Editing a nanobody against a hemerythrin-like protein

The target is a hemerythrin-like domain-containing protein from Eubacteriales. The site is a mostly helical surface, bordered by loop residues near the target's amino terminus.

Target sequence: MQIYKWTEALRTNIDKIDNDHKLIINKAQELTEAMQQGKGKQQIVETLTFLQKYVKTHFAEEEVMQQKSNFKDFDTHKKNHTYFISELDKLSDKIKMDPTSTVNVIELNRLISGWFMNHIQKMDVEVAKHINATDNKN

Starting nanobody: QVQLVESGGGLVQAGGSLRLSCAASRSGLSFYYVGWYRQAPGKQRELVADILGDGSIFYADSVKGRFTIARDNAKNTAYLQMNSLKPEDTAVYYCNALFDDDLDELLWGQGTQVTVSS

Predicted complex (target, then binder):
């Protein structure tokens, strides 16, 4: 399965956001490896729970930044965040039922490589540009 | 033992089209999952498109509207139709798949090179 790594294409130039993205990507890689290596259910579920909590916290912080800067596409970003959280929660239930399932590893890969990293490249970079421009014009 | 073989890559000018194929070496298989990935020089492999077991399809934003994924279980083959190609699409393209008869064995192809010149 593909190894998840932070790359310069994901950089937003807001340190807190970039650090959170790195931690989420690293935790997702840790979870994938634990599932593929057949680690125990408790370790897999603990890693998954940490990832879920960190993602929810990160999205809440981003949404506060977007609101304070009057970001025009806030509603769209919030919908995307809500969708991702919903899909991650559904996958969490599946992983708890079958922690080492190859099907569940593929669904995690789609969610992280397909959804989360694509969301950063397309939307979070635009949000960061808006925030930086707003701050500079004050 | 089942193998996946990609074909259809090559050199094409920007704006052109290619159709990639991913064929299973044994007949009588049904795709549960099929995905197309690509890796450009110096970059990590990225998911381009896939079809999950529930029939849902994903496209990366960089290819949405230009690429179409399909599968044909009768021919044990999956396809990636690539239109309006850009130099940024230059990469080695890989398919992977799960088949209904073994949902624990994810198989990868060896890759096919796509080069898009300006």
């Amino acid at each position: 399965m593909q190894i998840y790594k932070w790359t310069e294409a994901l950089r937003t130039n807001i340190d807190k956001i970039d650090n959170d993205h790195k931690l989420i990507i690293n935790k997702a890689q840790e979870l994938t490896e634990a599932m593929q290596q057949g680690k125990g259910k408790q370790q897999i579920v603990e890693t998954l729970t940490f990832l879920q909590k960190y993602v929810k916290t990160h999205f809440a912080e981003e949404e506060v930044m977007q609101q304070k800067s009057n970001f025009k596409d806030f509603d769209t970003h919030k919908k995307n965040h809500t969708y991702f959280i919903s899909e991650l929660d559904k996958l969490s239930d599946k992983i708890k039922m079958d922690p080492t399932s190859t099907v569940n590893v593929i669904e995690l890969n789609r969610l992280i490589s397909g959804w989360f990293m694509n969301h950063i490249q397309k939307m979070d970079v635009e949000v960061a540009k808006h925030i930086n421009a707003t701050d500079n014009k004050n | 033992q089942v193998q996946l073989v990609e074909s259809g890559g090559g050199l094409v000018q920007a704006g052109g089209s290619l159709r990639l194929s991913c064929a299973a070496s044994r007949s009588g298989l049904s795709f549960y999952y099929v995905g197309w990935y690509r890796q450009a020089p110096g970059k990590q492999r990225e998911l381009v498109a896939d079809i999950l077991g529930d029939g849902s399809i994903f496209y990366a934003d960089s290819v949405k509207g230009r690429f179409t994924i399909a599968r044909d279980n009768a021919k044990n083959t999956a396809y990636l139709q690539m239109n309006s190609l850009k130099p940024e699409d230059t990469a080695v393209y890989y398919c992977n798949a799960l088949f209904d008869d073994d949902l624990d064995e994810l198989l990868w192809g060896q890759g096919t090179q796509v080069t898009v010149s300006s």

Every structure and every change in binding described here is a prediction, and nothing has been measured. Numbering is sequential along each chain and follows no antibody scheme. At the start, all three CDRs and part of the framework meet the target helix that carries Val103, Ile106 and Arg110.

The first step is p.Tyr32Leu + p.Phe58Pro + p.Leu103Met. Tyr32 in CDR1 rests on target Val103, Phe58 in CDR2 covers target Arg110 and Gly114, and Leu103 in CDR3 grazes target Thr102 and Val103. The combination is strongly disfavored by the calculation, which finds no reliable placement for the nanobody. Proline may distort the strand at position 58, but the three edits cannot be judged separately.

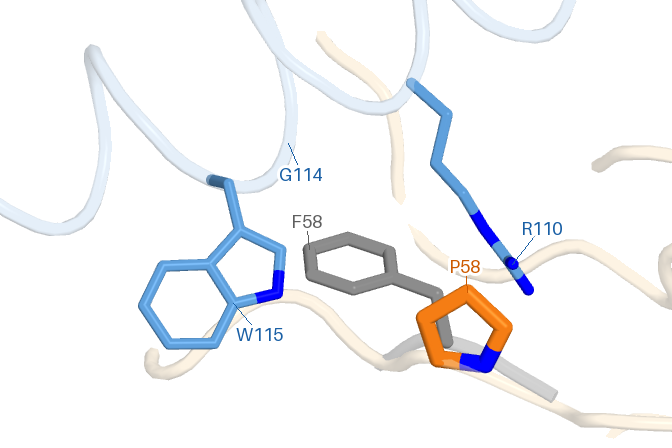
The p.Phe58Pro edit beside target Arg110, Gly114 and Trp115, with the old side chain gray, the new one orange and target residues blue. Here and below, any dashes link polar atoms that lie close in one sampled model; a bond that most other predictions lack is treated as absent in the text.

Next, again from the starting design, comes p.Tyr32Leu + p.Ser56Asp + p.Phe58Arg. Besides replacing the same two aromatics, this changes a CDR2 serine that hydrogen-bonds to target Arg110. The predicted effect is positive, and the variant becomes the current lead. In a shifted pose, binder Leu32 meets target Thr102 and binder Asp56 forms a salt bridge with Arg110. Binder Arg58 lies against that arginine, despite their like charges, and hydrogen-bonds to its backbone. Elsewhere, binder Asp104 gains a salt bridge to target Lys41, while framework Tyr37 loses its hydrogen bond to target Asn109. The new charge pairs plausibly help, though no single edit can take the credit.

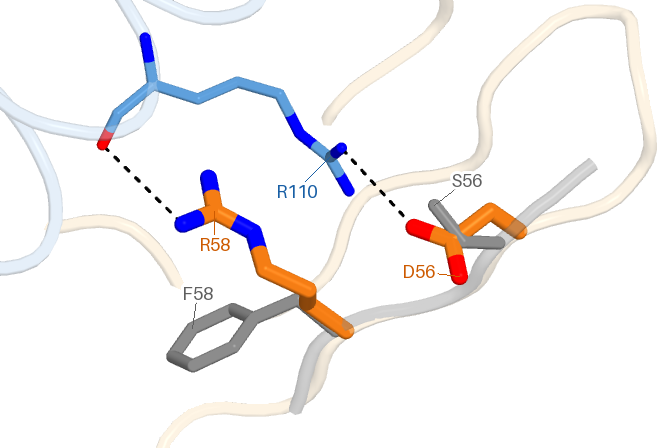
The p.Phe58Arg and p.Ser56Asp edits beside target Arg110.

In CDR3, p.Leu98Met replaces a leucine seated against target Thr102 and Ile106. The calculation is essentially indifferent, so the current lead keeps leucine. Methionine retains only the Ile106 contact, which suggests that a similar hydrophobic side chain can do most of the job.

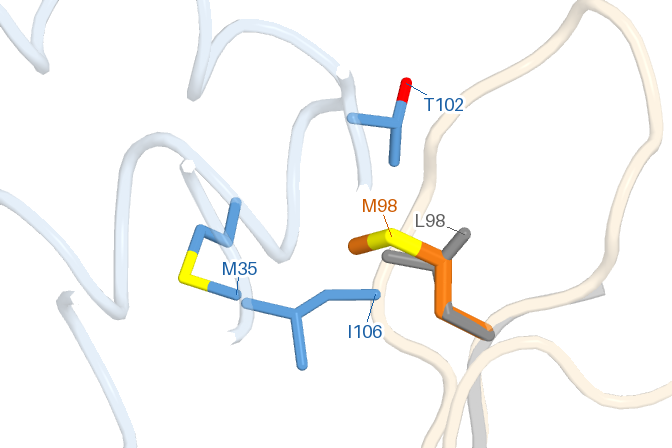
The p.Leu98Met edit with target Met35, Thr102 and Ile106.

The edit p.Gly55Asp changes a CDR2 glycine that has no persistent contact with the target. It is favored by the calculation and joins the current lead. The aspartate has no lasting partner either, but nearby binder Leu52 gains contacts with target Val103 and Glu107. The benefit may be indirect, through loop shape or overall charge, since the residue's own contacts do not explain it.

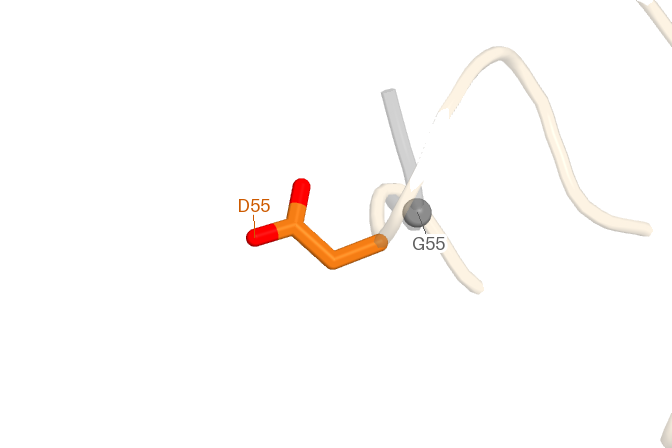
The p.Gly55Asp edit, with no target residue near enough to draw.

With p.Tyr33Asp, CDR1 gives up a ring that lies across target Ile106 and Arg110. The predicted effect is large and negative, and no dependable pose emerges. An acid near Arg110 might look attractive, but aspartate is short and probably cannot replace the ring's broad contact with an isoleucine and the arginine side chain.

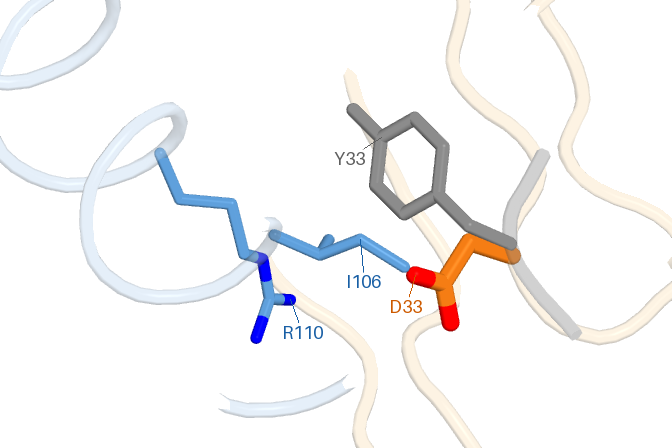
The p.Tyr33Asp edit with target Ile106 and Arg110.

The following step is p.Leu32Asn + p.Asp56Gly + p.Arg58Phe. In the current lead, Leu32 nestles against target Thr102, Val103 and Ile106, Asp56 pairs with target Arg110, and Arg58 lies alongside that arginine. The calculation disfavors this set heavily. The nanobody moves, its Asn32 only brushes Val103, its Gly56 keeps just a backbone hydrogen bond to Arg110, and its Phe58 settles on target Gly114. Losing a hydrophobic patch and a salt bridge together is the likely cost.

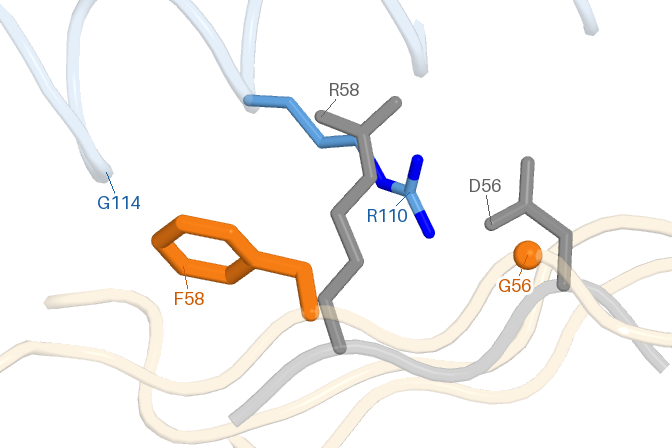
The p.Arg58Phe and p.Asp56Gly edits with target Arg110 and Gly114.

Three neighbors in CDR2 change in p.Asp56Tyr + p.Ile57Trp + p.Arg58Gln. Asp56 and Arg58 both engage target Arg110, which Ile57 hardly reaches. Here the predicted effect is strongly negative. With no trustworthy pose to inspect, we can only infer that removing the acid, or crowding the segment with two large rings, spoils the fit around Arg110.

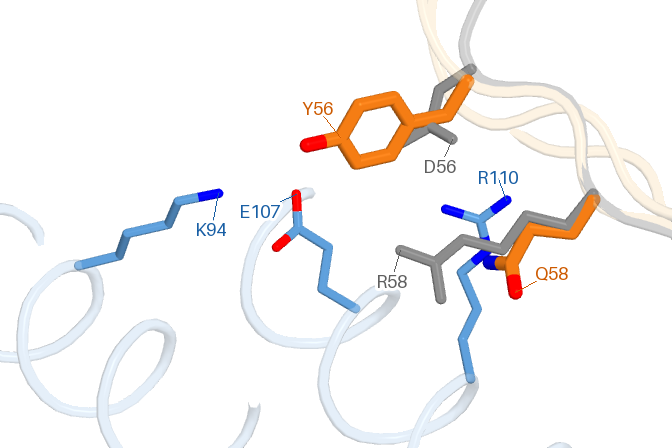
The p.Asp56Tyr and p.Arg58Gln edits with target Lys94, Glu107 and Arg110.

The single edit p.Leu52Tyr alters a CDR2 leucine that sits among target Val103, Ile106, Glu107 and Arg110. Tyrosine is disfavored by a wide margin. It adds a hydrogen bond to Glu107 but leaves Val103, and the pose shifts, taking binder Leu32 off its patch. The larger ring seems to be accommodated at the expense of CDR1 packing, which a new hydrogen bond does not repay.

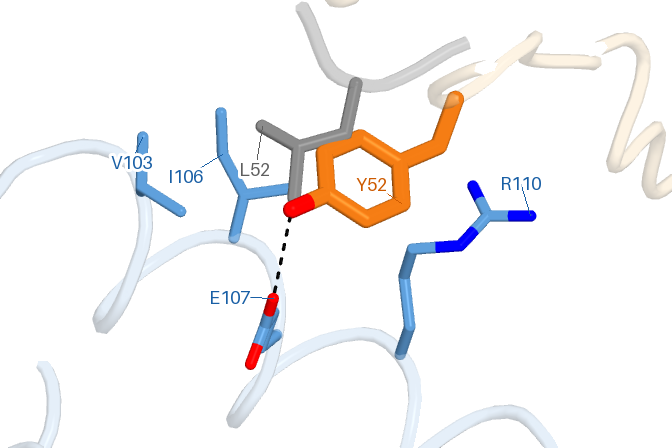
The p.Leu52Tyr edit with target Val103, Ile106, Glu107 and Arg110.

In p.Leu52Phe + p.Asp56Asn + p.Arg58Lys, the same leucine changes along with two charged binder residues beside target Arg110. The calculation comes down firmly against the variant, with a large penalty and no settled pose. Asparagine cannot form a salt bridge and phenylalanine adds bulk, so either could contribute.

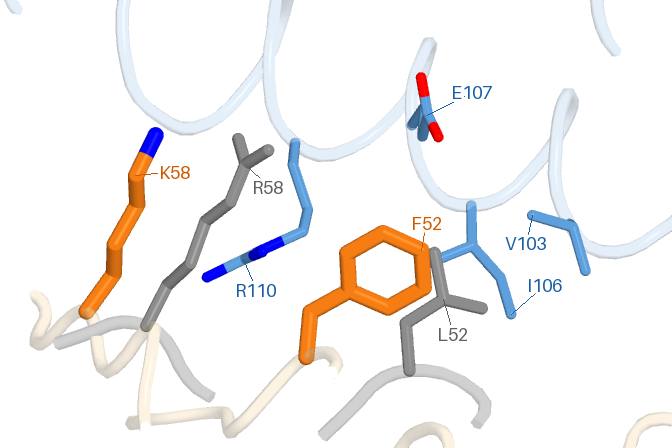
The p.Leu52Phe and p.Arg58Lys edits with target Val103, Ile106, Glu107 and Arg110.

Then p.Arg58Lys is tried alone, replacing the binder arginine that leans on target Arg110. The predicted effect is about neutral, and Arg58 stays. Lysine makes the same like-charge contact, although binder Leu32 loses target Val103 and binder Tyr33 loses Arg110. This points to the other two edits as the likelier trouble in the previous step.

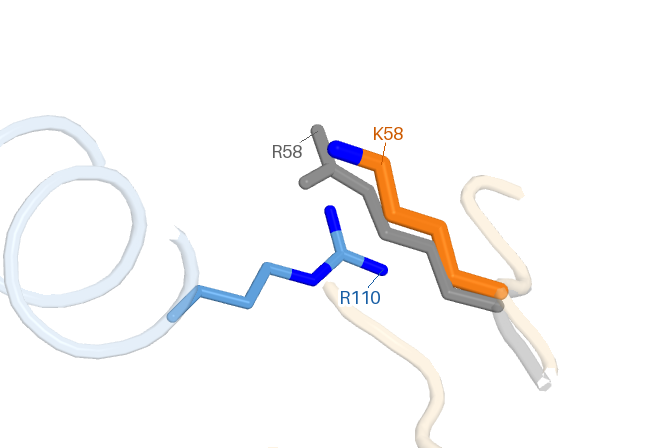
The p.Arg58Lys edit beside target Arg110.

The step p.Leu52Phe + p.Asp56Glu + p.Arg58Asn returns to the binder leucine on the target helix and the charged pair at target Arg110. It is strongly disfavored. Binder Phe52 keeps the leucine's partners and Glu56 keeps the salt bridge, while Asn58 only skims target Arg110 and Gly114. However, the pose moves and binder Leu32 again loses its patch. The resemblance to the tyrosine variant suggests that a ring at position 52 fits poorly, though the other edits may share the blame.

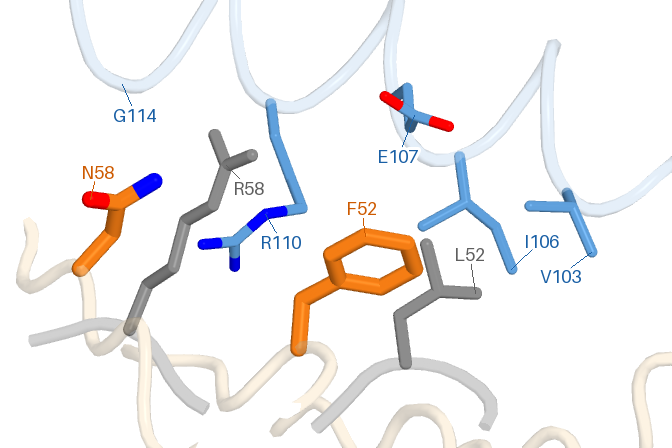
The p.Leu52Phe and p.Arg58Asn edits with target Val103, Ile106, Glu107, Arg110 and Gly114.

Over in CDR3, p.Leu106Thr replaces a leucine that rests on target Met35 and shares a backbone-to-backbone hydrogen bond with it. The predicted effect is sharply negative. The threonine touches target Ile106 instead, and in the altered pose binder Leu32 comes away from its partners. A shorter, more polar, beta-branched residue probably cannot hold this edge of the interface against the methionine.

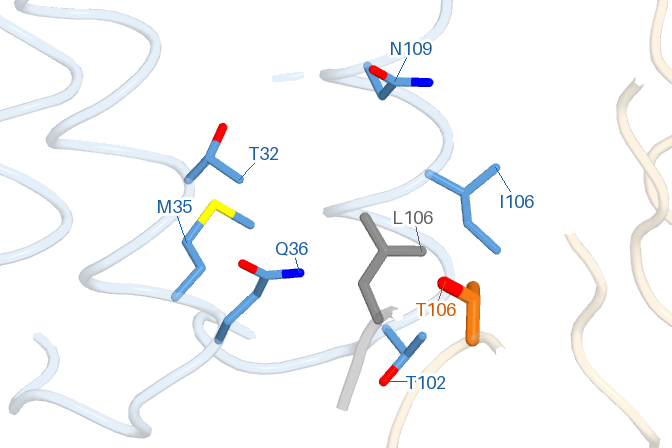
The p.Leu106Thr edit with target Thr32, Met35, Gln36, Thr102, Ile106 and Asn109.

Another CDR3 leucine, now in glancing contact with target Gly38, changes in p.Leu103Gln. The calculation shows no real preference, and the current lead stands. Glutamine touches Gly38 just as lightly, consistent with a peripheral position that has little hydrophobic packing to lose.

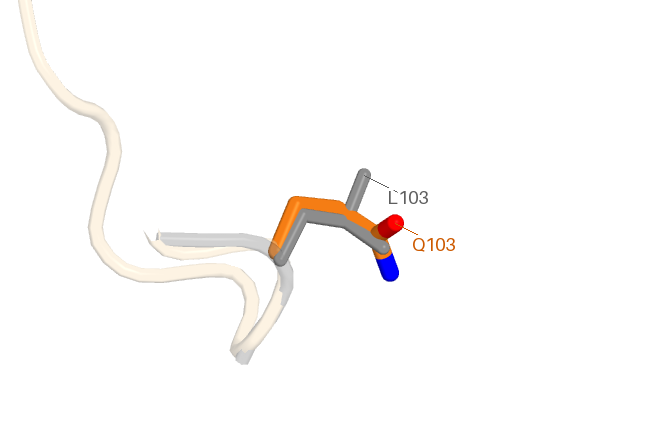
The p.Leu103Gln edit, with no target residue near enough to draw.

In p.Leu32Val + p.Tyr33Leu + p.Ile57Val, three binder side chains get smaller. Leu32 covers target Thr102, Val103 and Ile106, Tyr33 spans target Ile106 and Arg110, and Ile57 grazes Arg110. The calculation disfavors the result by a large margin. Val32 scarcely reaches Val103 and Ile106, Leu33 keeps only Ile106, and Val57 has no lasting contact. Hydrophobic character alone appears insufficient without the reach, though these edits are not isolated.

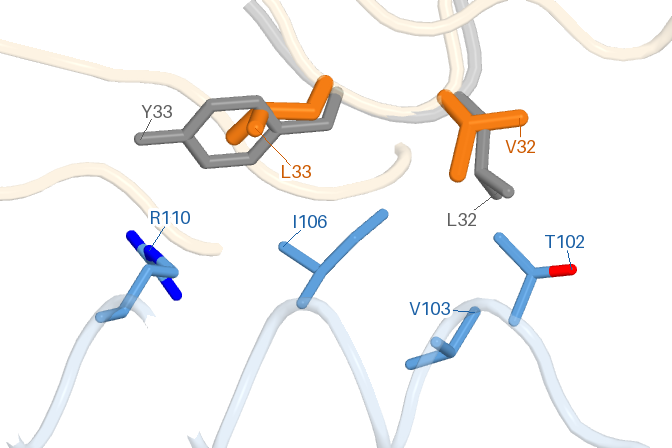
The p.Leu32Val and p.Tyr33Leu edits with target Thr102, Val103, Ile106 and Arg110.

The step p.Asp50Asn + p.Asp56Thr + p.Leu103Ile changes both CDR2 aspartates that form salt bridges with target Arg110, plus the binder leucine near target Gly38. Its predicted effect is very negative, and the nanobody cannot be placed with confidence. Since binder position 103 tolerates glutamine, neutralizing the two acids is the more likely cause.

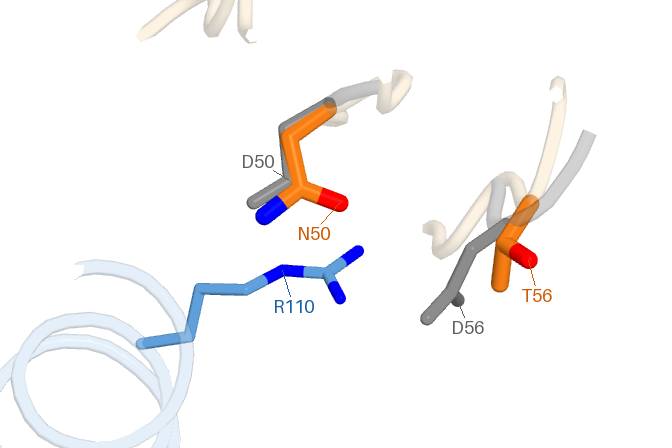
The p.Asp56Thr and p.Asp50Asn edits beside target Arg110.

The best design overall carries p.Tyr32Leu + p.Gly55Asp + p.Ser56Asp + p.Phe58Arg. The calculation favors it greatly over the start and models its interface with confidence.

Final nanobody: QVQLVESGGGLVQAGGSLRLSCAASRSGLSFLYVGWYRQAPGKQRELVADILGDDDIRYADSVKGRFTIARDNAKNTAYLQMNSLKPEDTAVYYCNALFDDDLDELLWGQGTQVTVSS

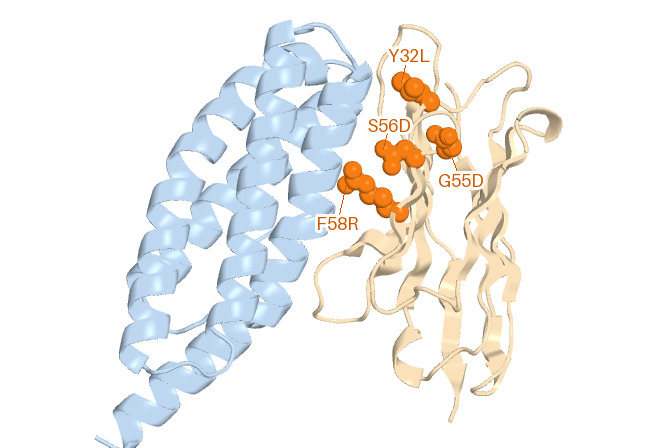
The whole final complex, with the target pale blue, the binder pale orange and side chains that differ from the start as orange spheres.

The predictions favor a binder that surrounds target Arg110 and covers the adjoining patch of Thr102, Val103 and Ile106. Around the arginine, that means acids at binder positions 50 and 56, tyrosine at 33, and a long side chain at 58, where arginine and lysine serve about equally. Aspartate is also preferred to glycine at 55, apparently indirectly. On the patch, the favored design has leucines at binder positions 32 and 52, with either leucine or methionine acceptable at 98. The evidence for positions 32, 50 and 56 comes only from combined edits.

At the CDR3 edge, the predictions favor keeping binder Leu106 against target Met35, while binder position 103 tolerates a polar replacement. Binder Asp104 and framework Gln44 and Trp108 also make modelled contacts but remain untested. The changes to avoid are aromatic rings at 52, shorter side chains at 32, 33 or 106, loss of the acids facing Arg110, and probably proline at 58.